Researcher: The site on this DUF1653 domain-containing protein from Candidatus Mycosynbacter amalyticus mixes charged glutamates, nonpolar side chains and exposed backbone. How does a nanobody cover it while replacing the hydrogen bonds that water supplies?

Target: MKQTGEPPKLPTGPYRHYKGGMYTVTELACHSETLEWLVVYVSYKRKARGLPSVWVRPYEMFVETIEIDGMRQPRFAKINLENN

Starting nanobody: DVQLVESGGGLVNPGGSLRLSCAASGRTSSVGTMGWFRQAPGKEREFVVAITRYGNTLDAVSLEGRFTISRDNAKNTVYLQINSLRPEDTAVYYCASKERYSFRRADELGGYPYWGQGTLVTVSS

This is the structural model for those sequences.
């Protein structure tokens, strides 16, 4: 018997990967066999080229902090656009 | 590495209840889904129940909902509540943990690389 709760909170919309790539988070999905939460996100670059562009990865991997050259930064950073 | 330590086993009467605990230590950042398996004398180890880091659960249908798992991520501990105990529930109960990000099924024994030593539950007949 599978029991699933609410998905982890993650704002939808645009994110920047630490290597510079742009993505849109669209939703969270529950993997039917592992029961793990996966972030569903779309690659801007692949979508613009007409390639399959929808990716998934584990929620915790999506939201984790990484270390590059001694500097800690998010793997994916939410982009908050202001109209001013 | 990851160490798992079970506790709470013992002798109980039929119809009784028991609560088992399993605490993870060591490289706990690598701990994903945690679960319980059991092995009765002369039988193969079998899946009982599992819980993900975010509280999603799977239990074996044959156990008729008598086994409830919960998880405290701050303590790296899972708990197994066993209700309406029957003599056939007599077994060694093992705590197990998957790696984070494993794509193995939640009920698949071979998908769990980390195991505790087990705790004996005896239900008197």
């Amino acid at each position: 018997m599978k029991q699933t709760g609410e998905p982890p909170k993650l704002p939808t919309g645009p994110y920047r990967h630490y290597k510079g790539g742009m993505y849109t988070v669209t939703e969270l999905a529950c993997h039917s066999e592992t029961l793990e939460w996966l972030v569903v996100y779309v690659s801007y670059k692949r979508k613009a080229r007409g390639l399959p562009s929808v990716w998934v990865r584990p929620y915790e991997m999506f939201v984790e902090t990484i270390e590059i050259d001694g500097m800690r930064q998010p793997r994916f950073a939410k982009i908050n656009l202001e109209n001013n | 590495d990851v160490q798992l330590v079970e506790s709470g086993g013992g002798l109980v009467n039929p119809g009784g209840s028991l609560r088992l605990s399993c605490a993870a230590s060591g490289r706990t950042s690598s701990v994903g889904t945690m679960g319980w398996f059991r092995q009765a004398p002369g039988k193969e180890r079998e899946f009982v129940v599992a819980i993900t880091r975010y509280g999603n659960t799977l239990d074996a249908v044959s156990l008729e909902g008598r086994f409830t798992i919960s998880r405290d991520n701050a303590k790296n501990t899972v708990y197994l509540q066993i209700n309406s105990l029957r003599p056939e529930d007599t077994a060694v109960y093992y705590c197990a943990s998957k790696e984070r990000y494993s794509f193995r099924r939640a009920d698949e024994l071979g998908g769990y690389p980390y195991w505790g030593q087990g705790t004996l539950v005896t239900v008197s007949s």

Modeller: Every structure and binding outcome here is predicted rather than measured. Numbering is sequential along each chain, not an antibody scheme.

Researcher: Take p.Asn56Gln + p.Arg104Thr. In the binder's CDR2 loop, Asn56 touches target Thr4 and hydrogen-bonds to the Gly5 and Leu35 backbones. In CDR3, Arg104 grazes target Thr34.

Modeller: Predicted binding is much weaker than the start's, with no reliable pose. Glutamine may overreach those backbone partners, though either swap could be responsible.

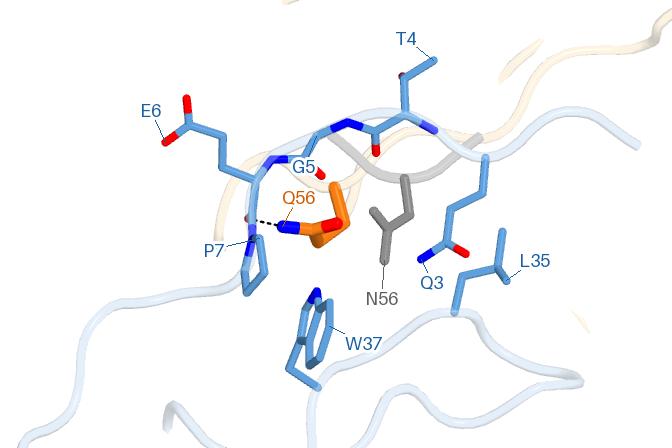
The p.Asn56Gln swap, old side chain gray and new orange, with target Thr4, Gly5 and Leu35 in blue. Throughout, dashed lines are the polar contacts of just the one model drawn; the text counts only contacts that most of the models share.

Researcher: What about p.Thr33Ser + p.Asp59Glu + p.Tyr101Pro + p.Arg105Tyr? On the target, the old residues respectively hydrogen-bond to Glu36, bond to Met1's backbone, cover Pro58 and Met61, and salt-bridge Glu33.

Modeller: The design heavily underperforms in silico and finds no settled placement. Losing an aromatic contact and a charge pair together may explain it.

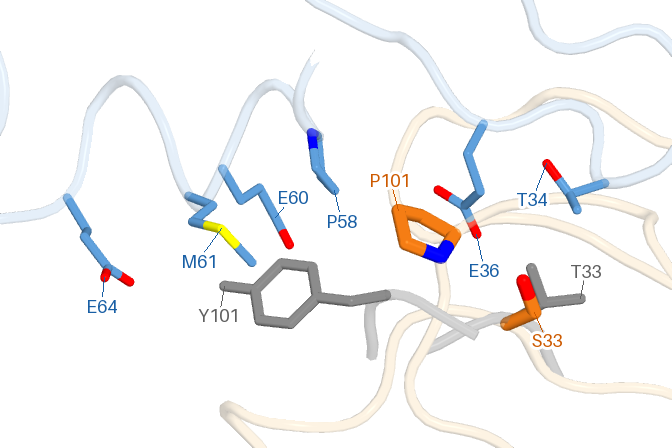
The p.Tyr101Pro + p.Thr33Ser swaps on the earlier pose, near target Glu36, Pro58 and Met61.

Researcher: And p.Arg53Tyr + p.Tyr54Glu + p.Asp59Ile + p.Arg105Asn? The arginines pair with target Glu60 and Glu33, Asp59 holds target Met1, and Tyr54 lies against target Pro8, Trp37 and Tyr59.

Modeller: This is predicted to impair binding severely, leaving the pose uncertain. Removing positive charges while adding a carboxylate probably suits this acidic site poorly.

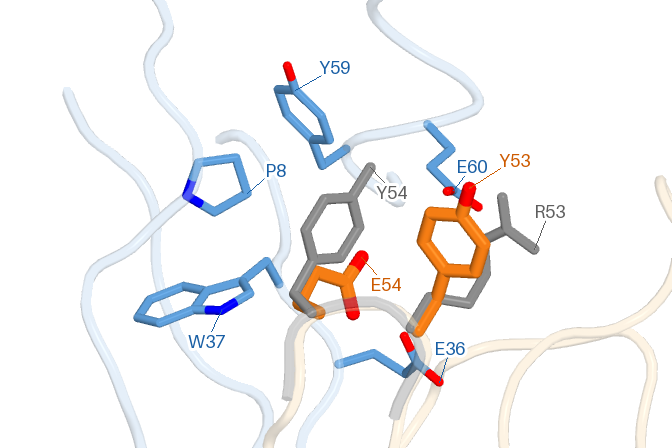
The p.Tyr54Glu + p.Arg53Tyr swaps on the earlier pose, near target Trp37 and Glu60.

Researcher: Consider p.Thr52Tyr + p.Phe103Gln. Thr52 rests against target Leu35 and Glu36, while Phe103 brushes target Thr34.

Modeller: It underperforms in silico, without a dependable pose. Tyrosine may be too bulky for threonine's space.

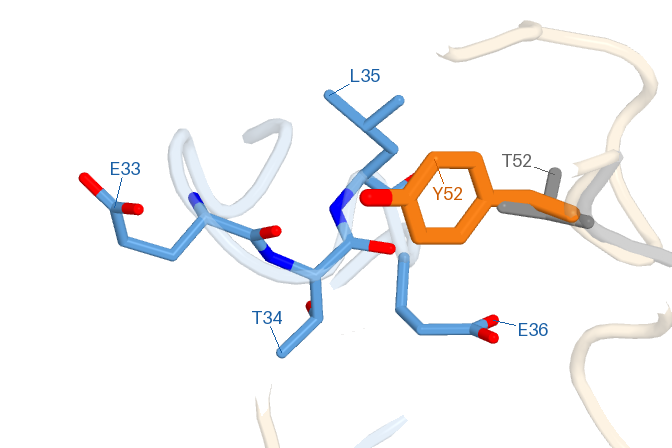
The p.Thr52Tyr swap on the earlier pose, beside target Leu35 and Glu36.

Researcher: How does p.Tyr54Lys + p.Arg105Lys fare? It changes the ring against target Trp37 and the partner of target Glu33.

Modeller: Predicted binding is far weaker, and no clear pose emerges. Binder position 105 stays positive, so I suspect the charge placed against the target's nonpolar patch.

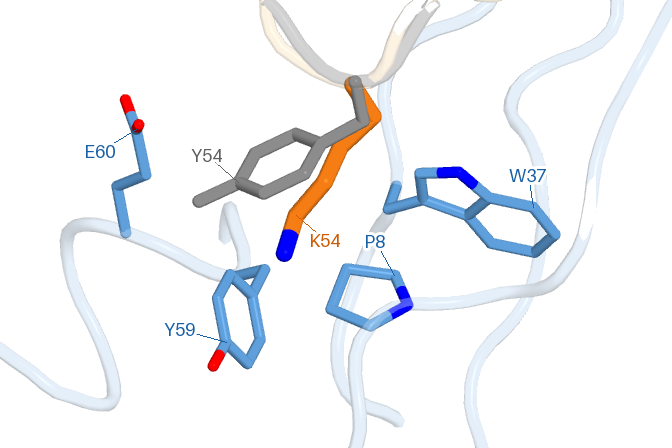
The p.Tyr54Lys swap on the earlier pose, facing target Pro8, Trp37 and Tyr59.

Researcher: What of p.Tyr101Ile + p.Ala106Ile? Tyr101 covers target Pro58 and Met61, and Ala106 bonds backbone to backbone with target Glu33.

Modeller: Predicted binding is much stronger, making this the running best. Ile101 contacts target Glu60 and Met61, Ile106 keeps the backbone bond and adds target Thr34 and Leu35, and Phe103 reaches target Pro58. Extra nonpolar burial plausibly helps, though neither swap is isolated.

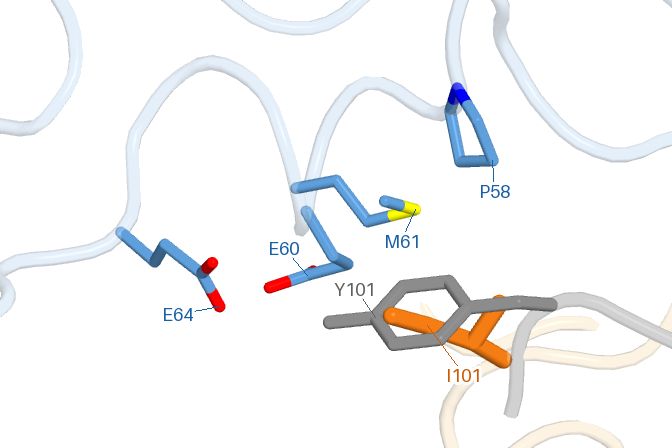
The p.Tyr101Ile swap beside target Pro58, Glu60 and Met61.

Researcher: From there, p.Arg53Gln + p.Asp59Asn? Arg53 salt-bridges target Glu60, and Asp59 holds target Met1's backbone through both backbone and side chain.

Modeller: The pair is predicted to impair binding. Gln53 offers a neutral hydrogen bond instead, Asn59 keeps only the backbone pairing, and Thr33 releases target Glu36. Weakened polar anchoring seems to outweigh contacts gained elsewhere.

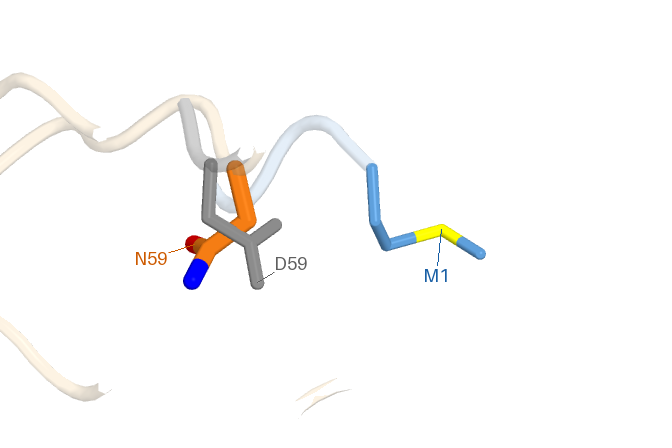
The p.Asp59Asn swap beside target Met1.

Researcher: And p.Tyr54Phe + p.Leu58Asn? Tyr54 sits on the target's Trp37 patch and now also hydrogen-bonds to its Glu60. Leu58 leans on target Met1 and Lys2.

Modeller: This design outperforms in silico and becomes the running best. Phe54 keeps the packing without the hydrogen bond, while Asn58 bonds to target Met1's backbone and still touches Lys2. The ring apparently suffices, and an amide may suit exposed backbone.

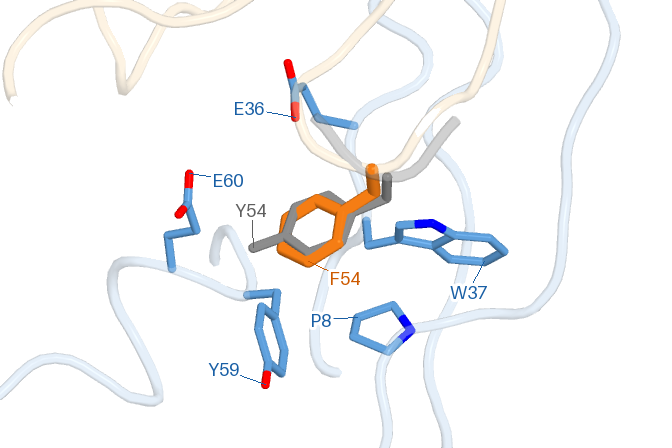
The p.Tyr54Phe swap among target Pro8, Trp37, Tyr59 and Glu60.

Researcher: Take p.Thr33Tyr + p.Asn56Ser. Thr33 hydrogen-bonds to target Glu36, and Asn56 to the target's Gly5 and Leu35 backbones.

Modeller: Predicted binding is much weaker, with no trustworthy pose. Tyrosine could crowd its neighbours, and serine could fall short of the backbone.

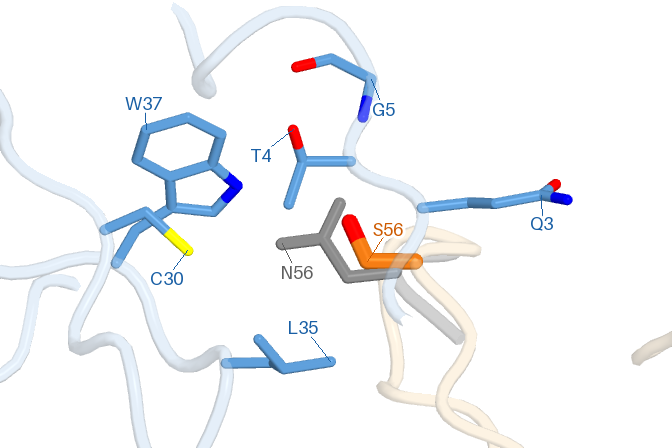
The p.Asn56Ser swap on the earlier pose, near target Gly5 and Leu35.

Researcher: What about p.Phe54Tyr + p.Asn58Leu + p.Ile101Tyr + p.Pro113Ala? The first three touch the target's Trp37 patch, Met1 and Lys2, and Pro58 and Met61, respectively. Pro113 has no lasting contact.

Modeller: It underperforms the running best in silico. Both tyrosines meet target Glu60, but Leu58 lacks asparagine's hydrogen bond and Phe103 leaves target Pro58. Those losses may tip the balance.

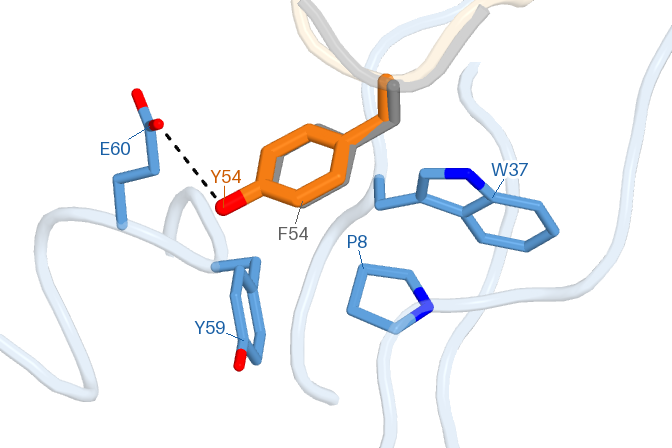
The p.Phe54Tyr swap beside target Trp37, Tyr59 and Glu60.

Researcher: And p.Asn58Gly + p.Arg100Gly? Asn58 bonds to target Met1, and Arg100 salt-bridges target Glu60.

Modeller: That is predicted to impair binding greatly. The nanobody lands differently, Gly58 skimming target Met71, Arg72 and Gln73, and Gly100 target Asn83. Stripping both side chains presumably unmoors the original pose.

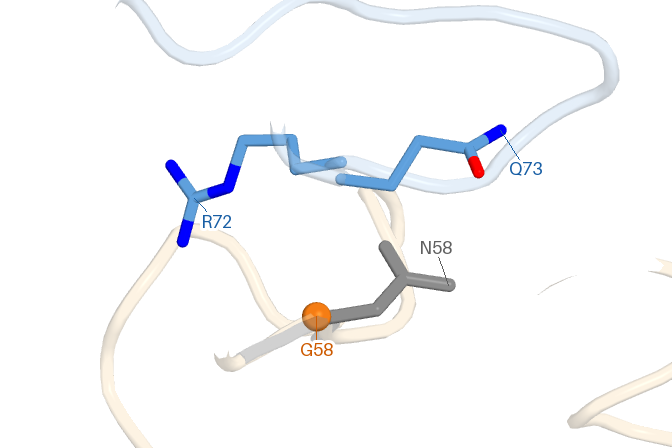
The p.Asn58Gly swap near target Arg72 and Gln73, with the old binder overlaid on the new pose.

Researcher: Consider p.Phe54Trp + p.Ser102Lys. Phe54 covers the target's Trp37 patch, and Ser102 grazes its Thr34.

Modeller: Predicted binding is far weaker. Trp54 keeps the patch and adds a hydrogen bond to target Glu36, while Lys102 stays marginal. Thr52 and Arg53 lose packing against target Glu36 and Glu60, so the larger ring may displace its neighbours.

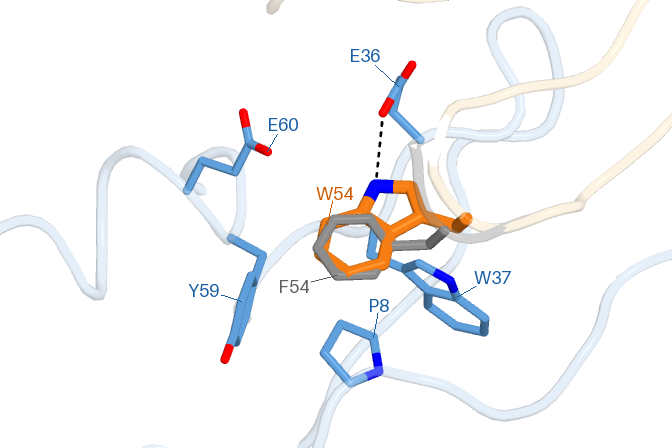
The p.Phe54Trp swap among target Glu36, Trp37 and Tyr59.

Researcher: How about p.Thr33Lys + p.Arg100Gln, at the hydrogen bond to target Glu36 and a salt bridge to target Glu60?

Modeller: It underperforms badly in silico, with its placement unresolved. Lysine may not fit despite its complementary charge, and glutamine cannot form a salt bridge.

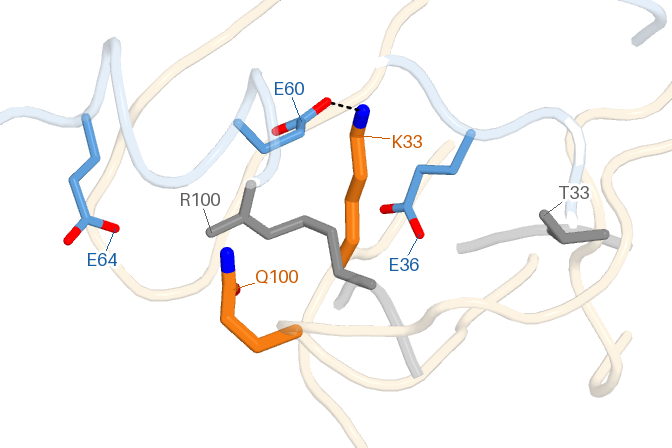
The p.Arg100Gln + p.Thr33Lys swaps with target Glu36, Glu60 and Glu64.

Researcher: And p.Arg53His + p.Phe103Leu + p.Arg105Tyr + p.Ile106Tyr? Their respective target partners are Glu60, Pro58, Glu33, and the stretch from Glu33 to Leu35.

Modeller: Predicted binding is much weaker, and no convincing pose forms. Lost salt bridges and crowding at binder position 106 are both plausible causes.

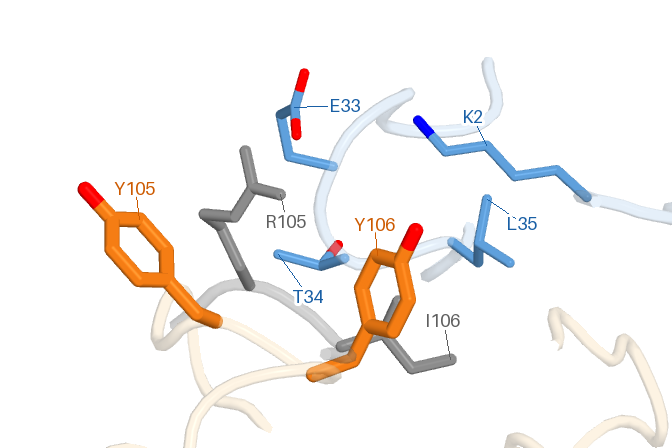
The p.Arg105Tyr + p.Ile106Tyr swaps on the earlier pose, near target Glu33, Thr34 and Leu35.

Researcher: What of p.Thr57Gly + p.Asn58Ile? Thr57 pairs backbones with target Gln3, and Asn58 contacts target Met1 and Lys2.

Modeller: These are predicted to impair binding sharply. Gly57 keeps the pairing, while Ile58 touches target Lys2 and Leu35 but loses the Met1 bond. That loss, with glycine's flexibility, may loosen CDR2.

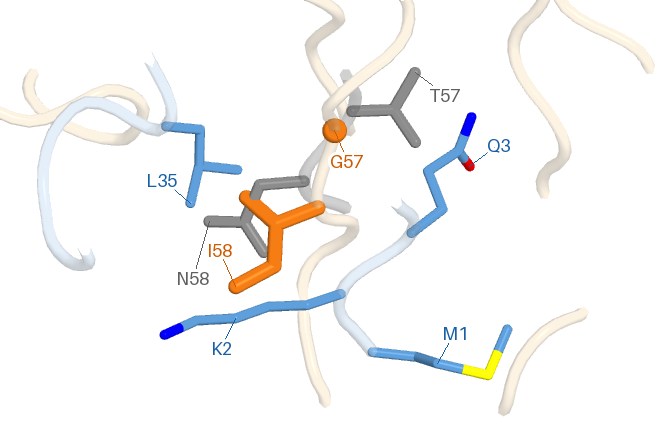
The p.Asn58Ile + p.Thr57Gly swaps along target Met1, Lys2 and Gln3.

Researcher: Take p.Ser102Thr + p.Ile106Met. Ser102 brushes target Thr34, and Ile106 lies along target Glu33 to Leu35.

Modeller: The design strongly underperforms in silico. Both positions keep their contacts, and only Asn58's bond to target Met1 disappears. The contacts hardly explain so large a drop.

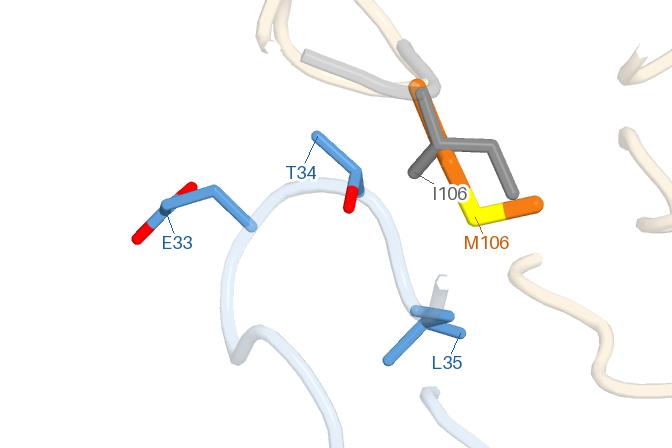
The p.Ile106Met swap beside target Glu33, Thr34 and Leu35.

Researcher: And p.Phe54Asp + p.Thr57Asp, changing the ring on target Trp37 and the backbone partner of target Gln3?

Modeller: Predicted binding is far weaker, with no credible pose. The acidic target probably repels the carboxylates, and aspartate cannot replace a ring's packing.

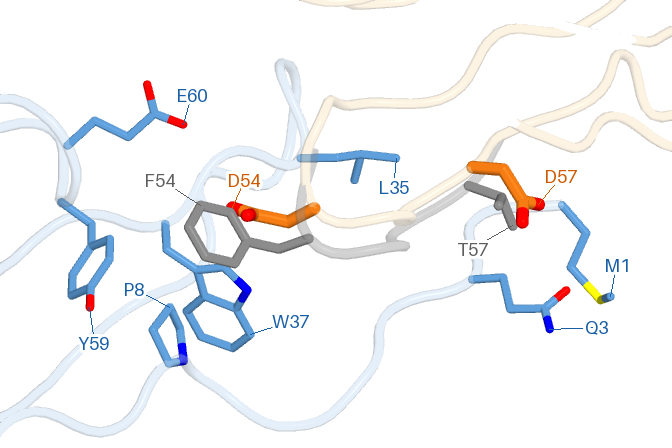
The p.Phe54Asp + p.Thr57Asp swaps with target Gln3, Trp37 and Glu60.

Researcher: Consider p.Asp59Tyr + p.Arg100Gln. Asp59 grips target Met1's backbone, and Arg100 pairs with target Glu60.

Modeller: It is predicted to impair binding substantially. Binder Tyr59 retains only the backbone pairing, and Gln100 meets target Glu60 through packing and a neutral hydrogen bond. Both anchors probably weaken.

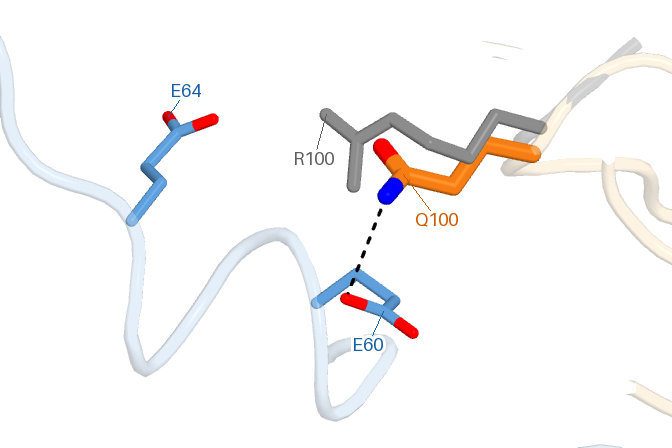
The p.Arg100Gln swap near target Glu60 and Glu64.

Researcher: What about p.Glu99Pro + p.Ile101Phe + p.Glu108Gly + p.Pro113Ala? Only Ile101 touches the target consistently, at its Pro58 and Met61.

Modeller: This is predicted to improve binding and becomes the running best. Phe101 spans target Pro58, Glu60 and Met61, although Phe103 leaves target Pro58 and Arg105 loses its salt bridge. Broader packing, less negative charge or altered loop shape could each contribute.

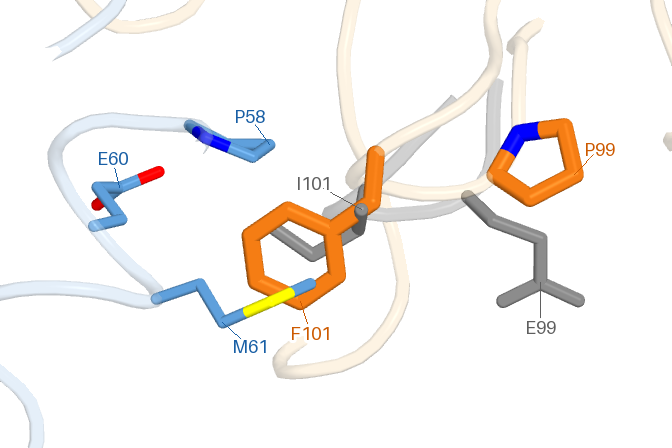
The p.Ile101Phe + p.Glu99Pro swaps with target Pro58, Glu60 and Met61.

Researcher: Which design comes out best overall?

Modeller: That one, with a confidently modelled interface and far stronger predicted binding than the start. It carries p.Tyr54Phe + p.Leu58Asn + p.Glu99Pro + p.Tyr101Phe + p.Ala106Ile + p.Glu108Gly + p.Pro113Ala.

Its sequence: DVQLVESGGGLVNPGGSLRLSCAASGRTSSVGTMGWFRQAPGKEREFVVAITRFGNTNDAVSLEGRFTISRDNAKNTVYLQINSLRPEDTAVYYCASKPRFSFRRIDGLGGYAYWGQGTLVTVSS

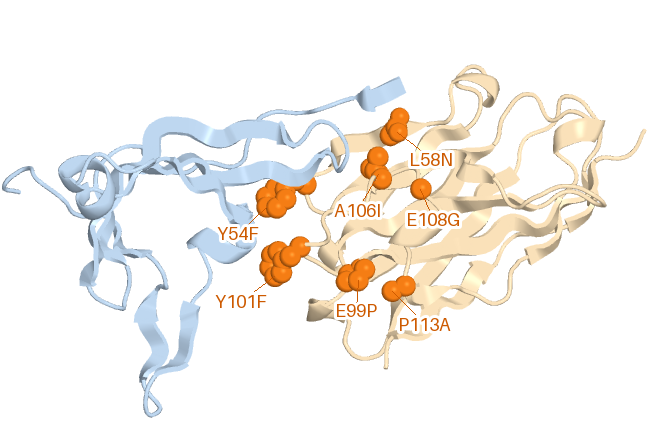
The final complex, target pale blue and binder pale orange, with side chains changed from the start as orange spheres.

Researcher: So what does this target want from a binder?

Modeller: The predictions favor a CDR2 that satisfies exposed target backbone, using Asn56, Asn58, Asp59 and the main chain of Thr57. They favor Arg53 and Arg100 against target Glu60, and compact Thr33 and Thr52 beside target Glu36. Nonpolar contact comes from Phe54 on the target's Trp37 patch, Phe101 over target Pro58 and Met61, and Ile106 against target Thr34 and Leu35.

They disfavor designs with charge or tryptophan at binder position 54, bulk at 33 or 52, a resized side chain at 56, longer ones at 106, or replacements for Arg53, Asp59 or Arg100. Because the swaps always come in groups, each of these preferences remains an inference.